The target is a bacterial beta-hydroxyacyl-ACP dehydratase.

Target sequence: MRYLLVDRVVEWKANESIKGVKNVALSEDFLEHHFPKNPIMPGALLLEALVQLAGWLEAASSKFENWFLLKQVSRGMFYGFTYPGDSVELEVQRKPGDSPANRSFSGICAVAGKRKITAEFEGDVVSLAELENVDDQKRLFQFLTRSGFLK

Starting minibinder sequence: GKSLAELMLELARKIARAAGIEVDIDDPDAPVVFRREFSAEDYPLKVRAVAIIELFADYRKFAGKLSPEEQEKWREAYERFKAFLAELEAQ

Here is the predicted structure of the unmutated complex.
């Protein structure tokens, strides 16, 4: 994975939902710029964090055979900024009515219980092995869930 | 002339149009609402477009709190992202 936008997976239910955390760092370079008095993480990158979290749900649910690739964001709502030092609560739920080749999700980002983003998005199920080293992804998921540290 | 906030909002609308993103950014007190469609190949470019649209649509919320030095850095950002619009239009 070339970038990691999910710092921790705190809970997941196969084929249903996944919850994670993104801790916003002080020296973020997401836009290749640092803006005075607006050192924010843009909502679009939190949306990317939700999409990546959906990928983890698909991978975990398929025993790391599959991944999710975004095709469309059908709706996005950005309610406010997140700032360095924020712990962003990420939540993704799989929507009913999809198919073996397609997935639809809803997602939310919140900081201290206040919504920052809601999103509805859909895309394709693809082979994980065609994108990444599968064992590396399994090891990374164990780290994100802290299961490897607890064993 | 136009204020930097007005120029940024205009640029945000142009970027949205060029990227094929339907966005609602007219009400400063409402959430930024967008719809878009993109493939995995287009993902980094369109995510960057949405990020810039959000940032510039929301600039008006804090513009009055900026020092002259800070205003200048935001003006420089505006000029850099005009070049991004040209990149999108070349697609």
């Amino acid at each position: 994975m070339r970038y990691l936008l999910v710092d921790r997976v705190v809970e997941w239910k196969a084929n249903e939902s996944i919850k994670g955390v993104k801790n916003v760092a002080l020296s973020e370079d997401f836009l290749e710029h640092h803006f005075p008095k607006n050192p924010i993480m843009p909502g679009a990158l939190l949306l990317e964090a939700l999409v990546q979290l959906a990928g983890w749900l698909e991978a975990a649910s398929s025993k790391f055979e599959n991944w999710f690739l975004l095709k469309q964001v059908s709706r996005g709502m950005f309610y406010g900024f997140t700032y360095p030092g924020d712990s962003v609560e990420l939540e993704v739920q799989r929507k009913p009515g999809d198919s073996p080749a397609n997935r639809s999700f809803s997602g939310i980002c919140a900081v201290a219980g206040k919504r920052k983003i809601t999103a509805e998005f859909e895309g394709d199920v693809v082979s994980l092995a065609e994108l990444e080293n599968v064992d590396d992804q399994k090891r990374l998921f164990q780290f994100l869930t802290r299961s490897g540290f607890l064993k | 002339g136009k204020s930097l906030a007005e120029l940024m909002l205009e640029l945000a609308r142009k970027i949205a149009r060029a990227a094929g993103i339907e966005v609602d950014i007219d009400d400063p007190d409402a959430p930024v609402v967008f719809r878009r469609e993109f493939s995995a190949e287009d993902y980094p470019l369109k995510v960057r477009a949405v990020a810039i649209i959000e940032l510039f649509a929301d600039y008006r919320k804090f513009a009055g709190k900026l020092s002259p030095e800070e205003q200048e850095k935001w003006r420089e950002a505006y000029e850099r992202f005009k070049a991004f619009l040209a990149e999108l239009e070349a697609q």

All structures and effects on binding described here are computed by a model, not measured.

The first mutant changes the binder from V to L at position 47 and F to I at position 56, both in helix 2, and from F to T at position 81 in helix 3. The starting design cannot be placed reliably on the target, so the old residues have no assignable contacts. The mutant is a better predicted binder and becomes the template. L47 now rests on target A44, I56 lies against target F35, and T81 forms a hydrogen bond with target H34. A hydroxyl plausibly suits that histidine better than a phenyl ring does, but the three contributions cannot be separated here.

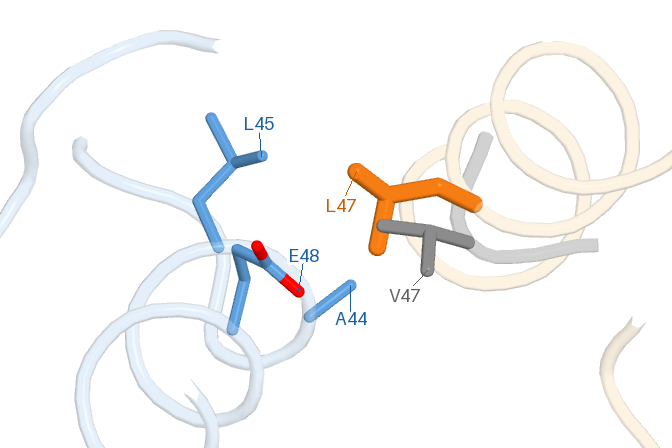
V to L at binder position 47, with the old side chain in gray, the new one in orange and target A44, L45 and E48 in blue. These views use one predicted model apiece and draw its polar contacts as dashes; some don't hold up in repeat predictions, and the text doesn't count them.

Mutating L to V at position 47 shortens the side chain that touches target A44. The mutant scores level with the template, which keeps its leucine. Valine meets target E48 instead, and the site appears to accept either aliphatic residue. The earlier gain therefore probably owes little to position 47.

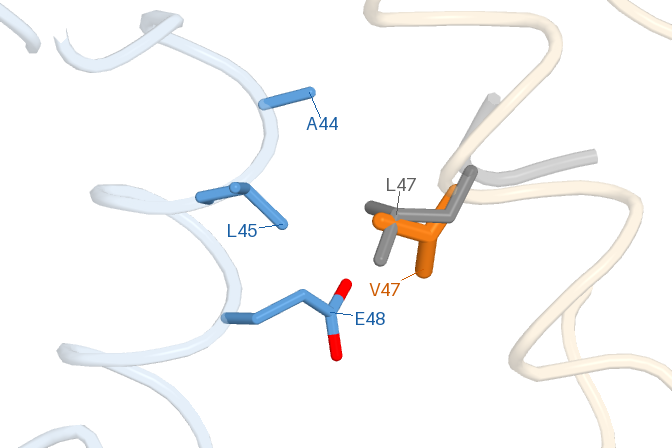
L to V at position 47, beside target A44, L45 and E48.

In helix 3, W to I at position 74 replaces an indole lying against target F35 and P36. This is expected to reduce affinity greatly. No dependable binding mode remains, suggesting that isoleucine covers this target loop less well than a broad aromatic ring.

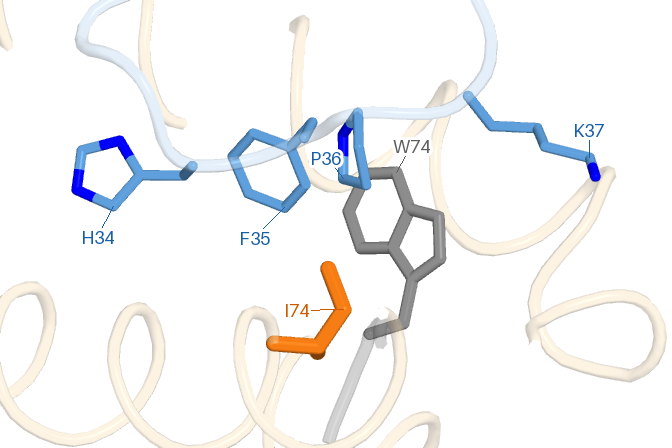
W to I at position 74, with target H34, F35, P36 and K37.

A to L at position 51 enlarges a helix 2 residue that touches target L31 and P42. The mutant scores far below the template and cannot be positioned with confidence. The helix probably approaches the target so closely here that a methyl group fits and a leucine does not.

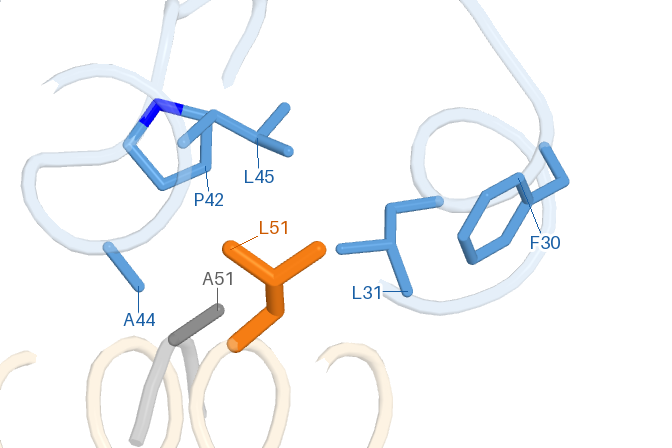
A to L at position 51, among target F30, L31, P42, A44 and L45.

The next mutant combines E to N at position 22, P to E at position 31 and I to F at position 52. E22, in strand 1, has no lasting target contact, whereas the loop residue P31 sits on target M77 and Y79, and I52 in helix 2 meets target H34 and F35. The result is a much poorer predicted binder with no settled placement. A charge against nonpolar side chains at 31, or crowding at 52, could be responsible.

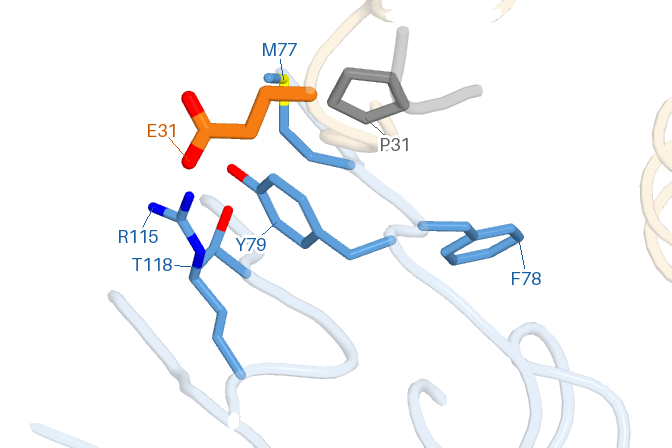
P to E at position 31, with the mutant overlaid on the template's pose, near target M77, F78 and Y79.

R to A at position 80 trims a helix 3 arginine that lies on target H34 and hydrogen-bonds to the target backbone at H33 and H34. The mutant scores below the template, and its pose becomes uncertain. Alanine may lack the length or polarity suited to this part of the interface.

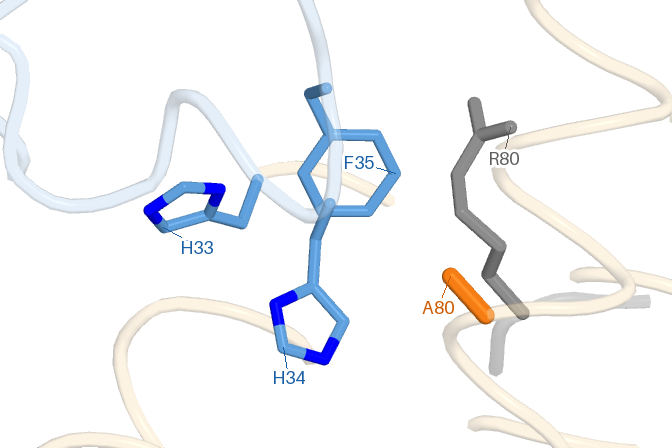
R to A at position 80, facing target H33, H34 and F35.

V to A at position 32 and V to I at position 33, both in strand 2, are tried together with W to I at position 74. V32 engages target F78 through both a backbone hydrogen bond and packing, V33 touches target M77, and W74 covers target F35 and P36. A large reduction in affinity is expected, and no reliable complex emerges. The tryptophan mutation does as much alone, so little can be concluded about the valines.

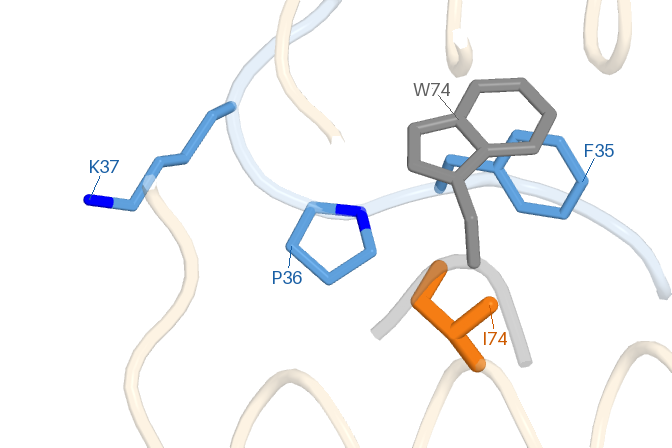
W to I at position 74, alongside target F35, P36 and K37.

K to W at position 73 replaces a helix 3 lysine that leans on target P36. This mutant is a poorer predicted binder. The new ring reaches target F35 and N38, but binder W74 loses F35, and binder L55 loses target L31 and I40. Although binder L47 and R80 gain contacts, the added tryptophan seems to displace more useful packing than it supplies.

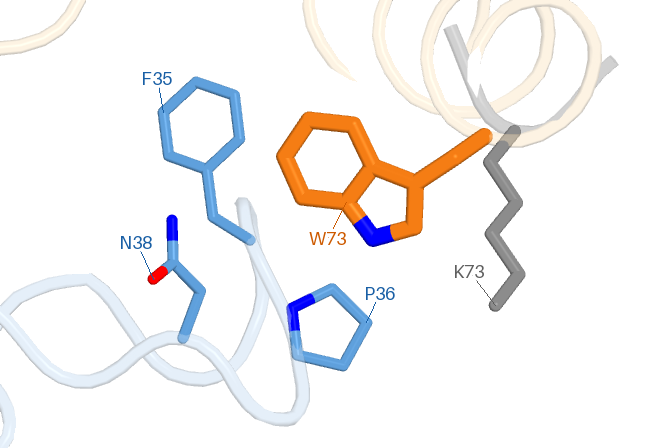
K to W at position 73, with the template overlaid on the mutant's pose, near target F35, P36 and N38.

R to E at position 80 reverses the charge of the residue bonded to the backbone of target H33 and H34. The mutant falls far below the template in score and has no trustworthy pose. A carboxylate cannot donate hydrogen bonds to backbone carbonyls and may be repelled by them, which could explain a heavier penalty than that for alanine.

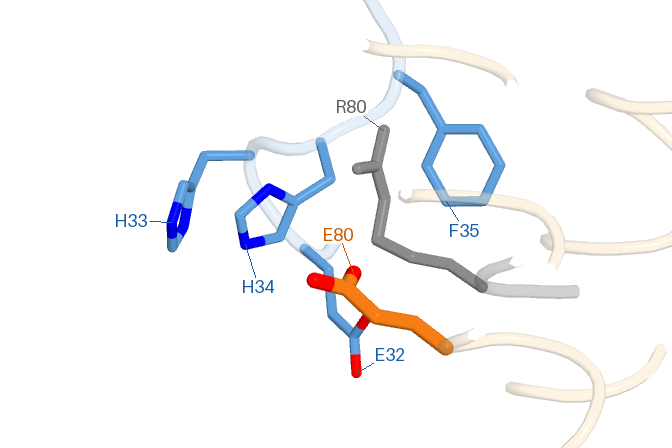
R to E at position 80, with target E32, H33, H34 and F35.

Another mutant carries I to L at position 52, E to Q at position 70 and W to I at position 74. In the template, I52 touches target H34 and F35, E70 in helix 3 has no regular target partner, and W74 touches target F35 and P36. The combination is expected to reduce affinity. L52 keeps both contacts and adds target L31, Q70 remains unengaged, and I74 holds F35 but loses P36. The penalty is milder than for I74 alone, so one or both companion mutations may partly compensate.

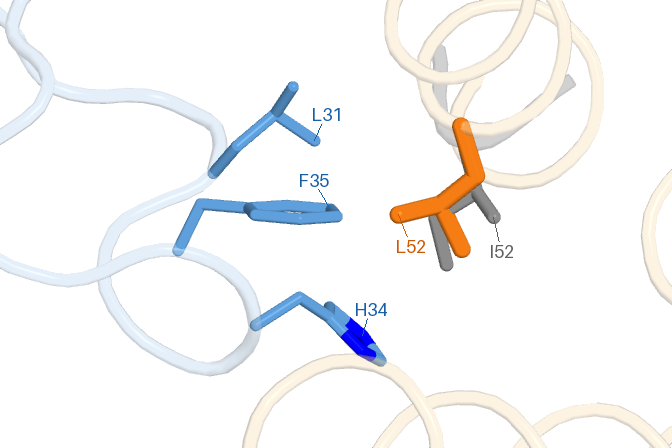
I to L at position 52, next to target L31, H34 and F35.

R to Q at position 80 puts a neutral amide in place of the arginine that contacts target H33 and H34. Predicted affinity is essentially unchanged, and the template retains arginine. Glutamine makes no persistent target contact, so the positive charge and its hydrogen bonds appear dispensable. Taken with alanine and glutamate, this suggests a preference for a long, polar, non-acidic residue, though contacts alone do not explain it.

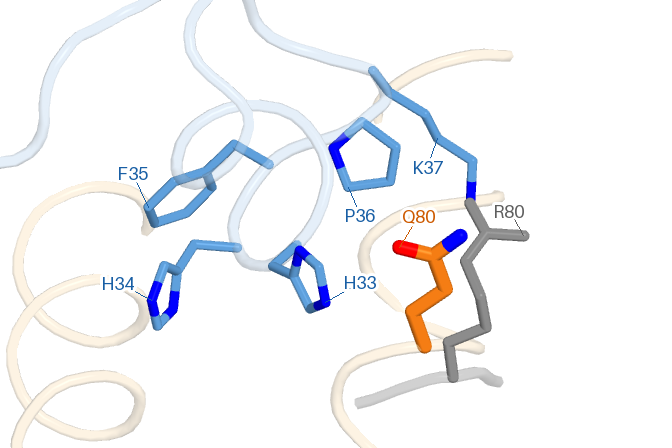
R to Q at position 80, beside target residues H33 to K37.

In strand 2, R to V at position 36 alters a residue whose only target contact is a backbone hydrogen bond with V73. The mutant scores far above the template and takes its place. Valine keeps the bond and also packs against target V73, while binder F38 shifts its packing from V73 to target K71. Beta-branched residues favor extended strands, so valine probably steadies the pairing between the proteins as well as adding nonpolar contact.

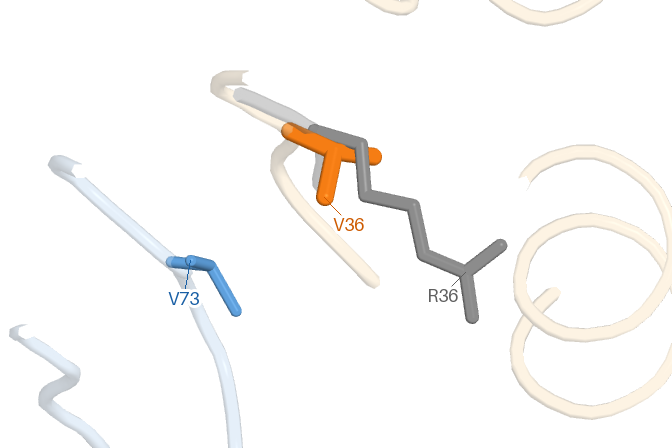
R to V at position 36, opposite target V73.

I to F at position 56 restores the starting residue at a helix 2 site that, in the current template, has no stable contact with the target. The mutation is expected to enhance affinity and is carried forward. Phenylalanine makes no such contact either. Elsewhere, binder L47 gains target F30 and binder R48 gains target L31 and H34, while binder E54 loses a hydrogen bond to target A44 and binder L55 leaves target F35. The effect seems indirect, perhaps a change in how helix 2 is seated.

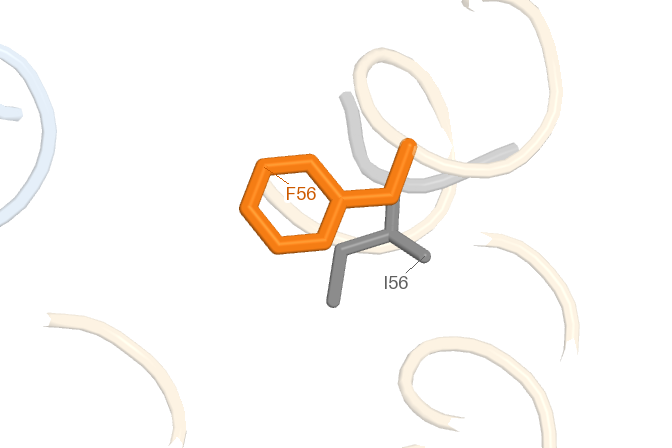
I to F at position 56, with no target residue near enough to be shown.

V to E at position 32 places a charge on the strand 2 residue that pairs with and packs against target F78. The mutant is a far poorer predicted binder. The backbone hydrogen bond survives, but the packing on F78 disappears and contacts shift along helices 2 and 3. Strand pairing alone is apparently insufficient here, and the aromatic ring likely needs a nonpolar neighbor.

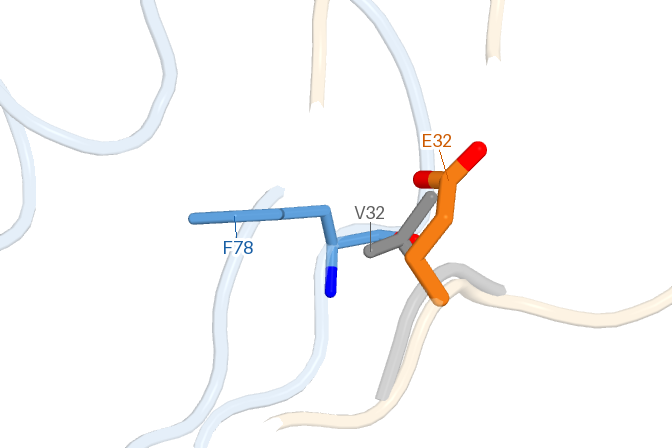
V to E at position 32, opposite target F78.

Y to K at position 43 and E to I at position 54, both in helix 2, are combined with R to K at position 80. Y43 hydrogen-bonds to target E48 and lies against it and target L70. E54 bonds to the backbone of target G43 and touches target F78 and F81, while R80 now rests on target H34 and P36. The mutant scores below the template. Of those target partners, K43 keeps only L70, I54 keeps only F78, and K80 keeps none. Lost hydrogen bonding is a plausible cause, but other contacts also move and no single mutation can be blamed.

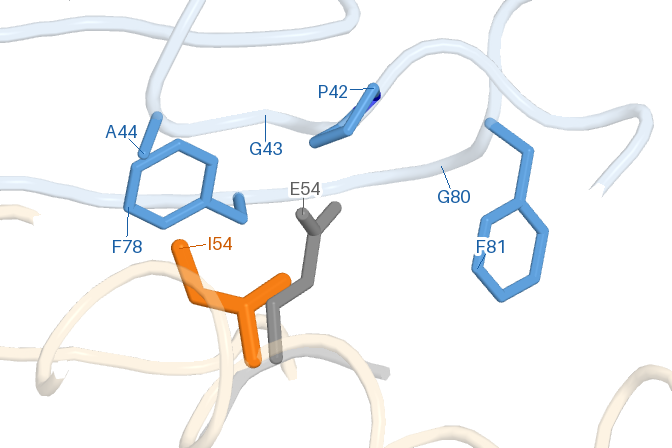
E to I at position 54, surrounded by target P42, G43, A44, F78, G80 and F81.

The best design overall carries R to V at position 36, V to L at position 47 and F to T at position 81, with position 56 back to phenylalanine. It is a far better predicted binder than the start, and its interface is modelled with confidence.

Final sequence: GKSLAELMLELARKIARAAGIEVDIDDPDAPVVFRVEFSAEDYPLKLRAVAIIELFADYRKFAGKLSPEEQEKWREAYERTKAFLAELEAQ

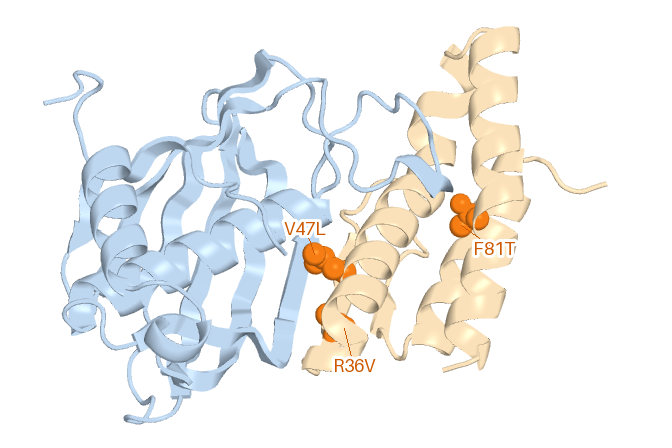
The whole final complex, with the target in pale blue, the binder in pale orange and the side chains that differ from the start as orange spheres.

The predictions favor a binder whose strand 2 pairs with the target backbone, joining V32, F34, V36 and F38 to target F78, G76, V73 and K71, respectively. Nonpolar side chains suit this row, with direct support for valine at 32 and 36. Along helix 2, they favor a small residue at 51, either leucine or valine at 47, and phenylalanine over isoleucine at 56. The hydrogen-bonding Y43 and E54 are reasonable to retain, although they are tested only in combination. In helix 3, the preferred residues are a broad aromatic at 74 against target F35, arginine or glutamine at 80, and probably a small polar residue at 81 beside target H34. The predictions argue against acidic residues at 32 or 80, alanine at 80, extra bulk at 51 or 73, and shrinking the tryptophan at 74.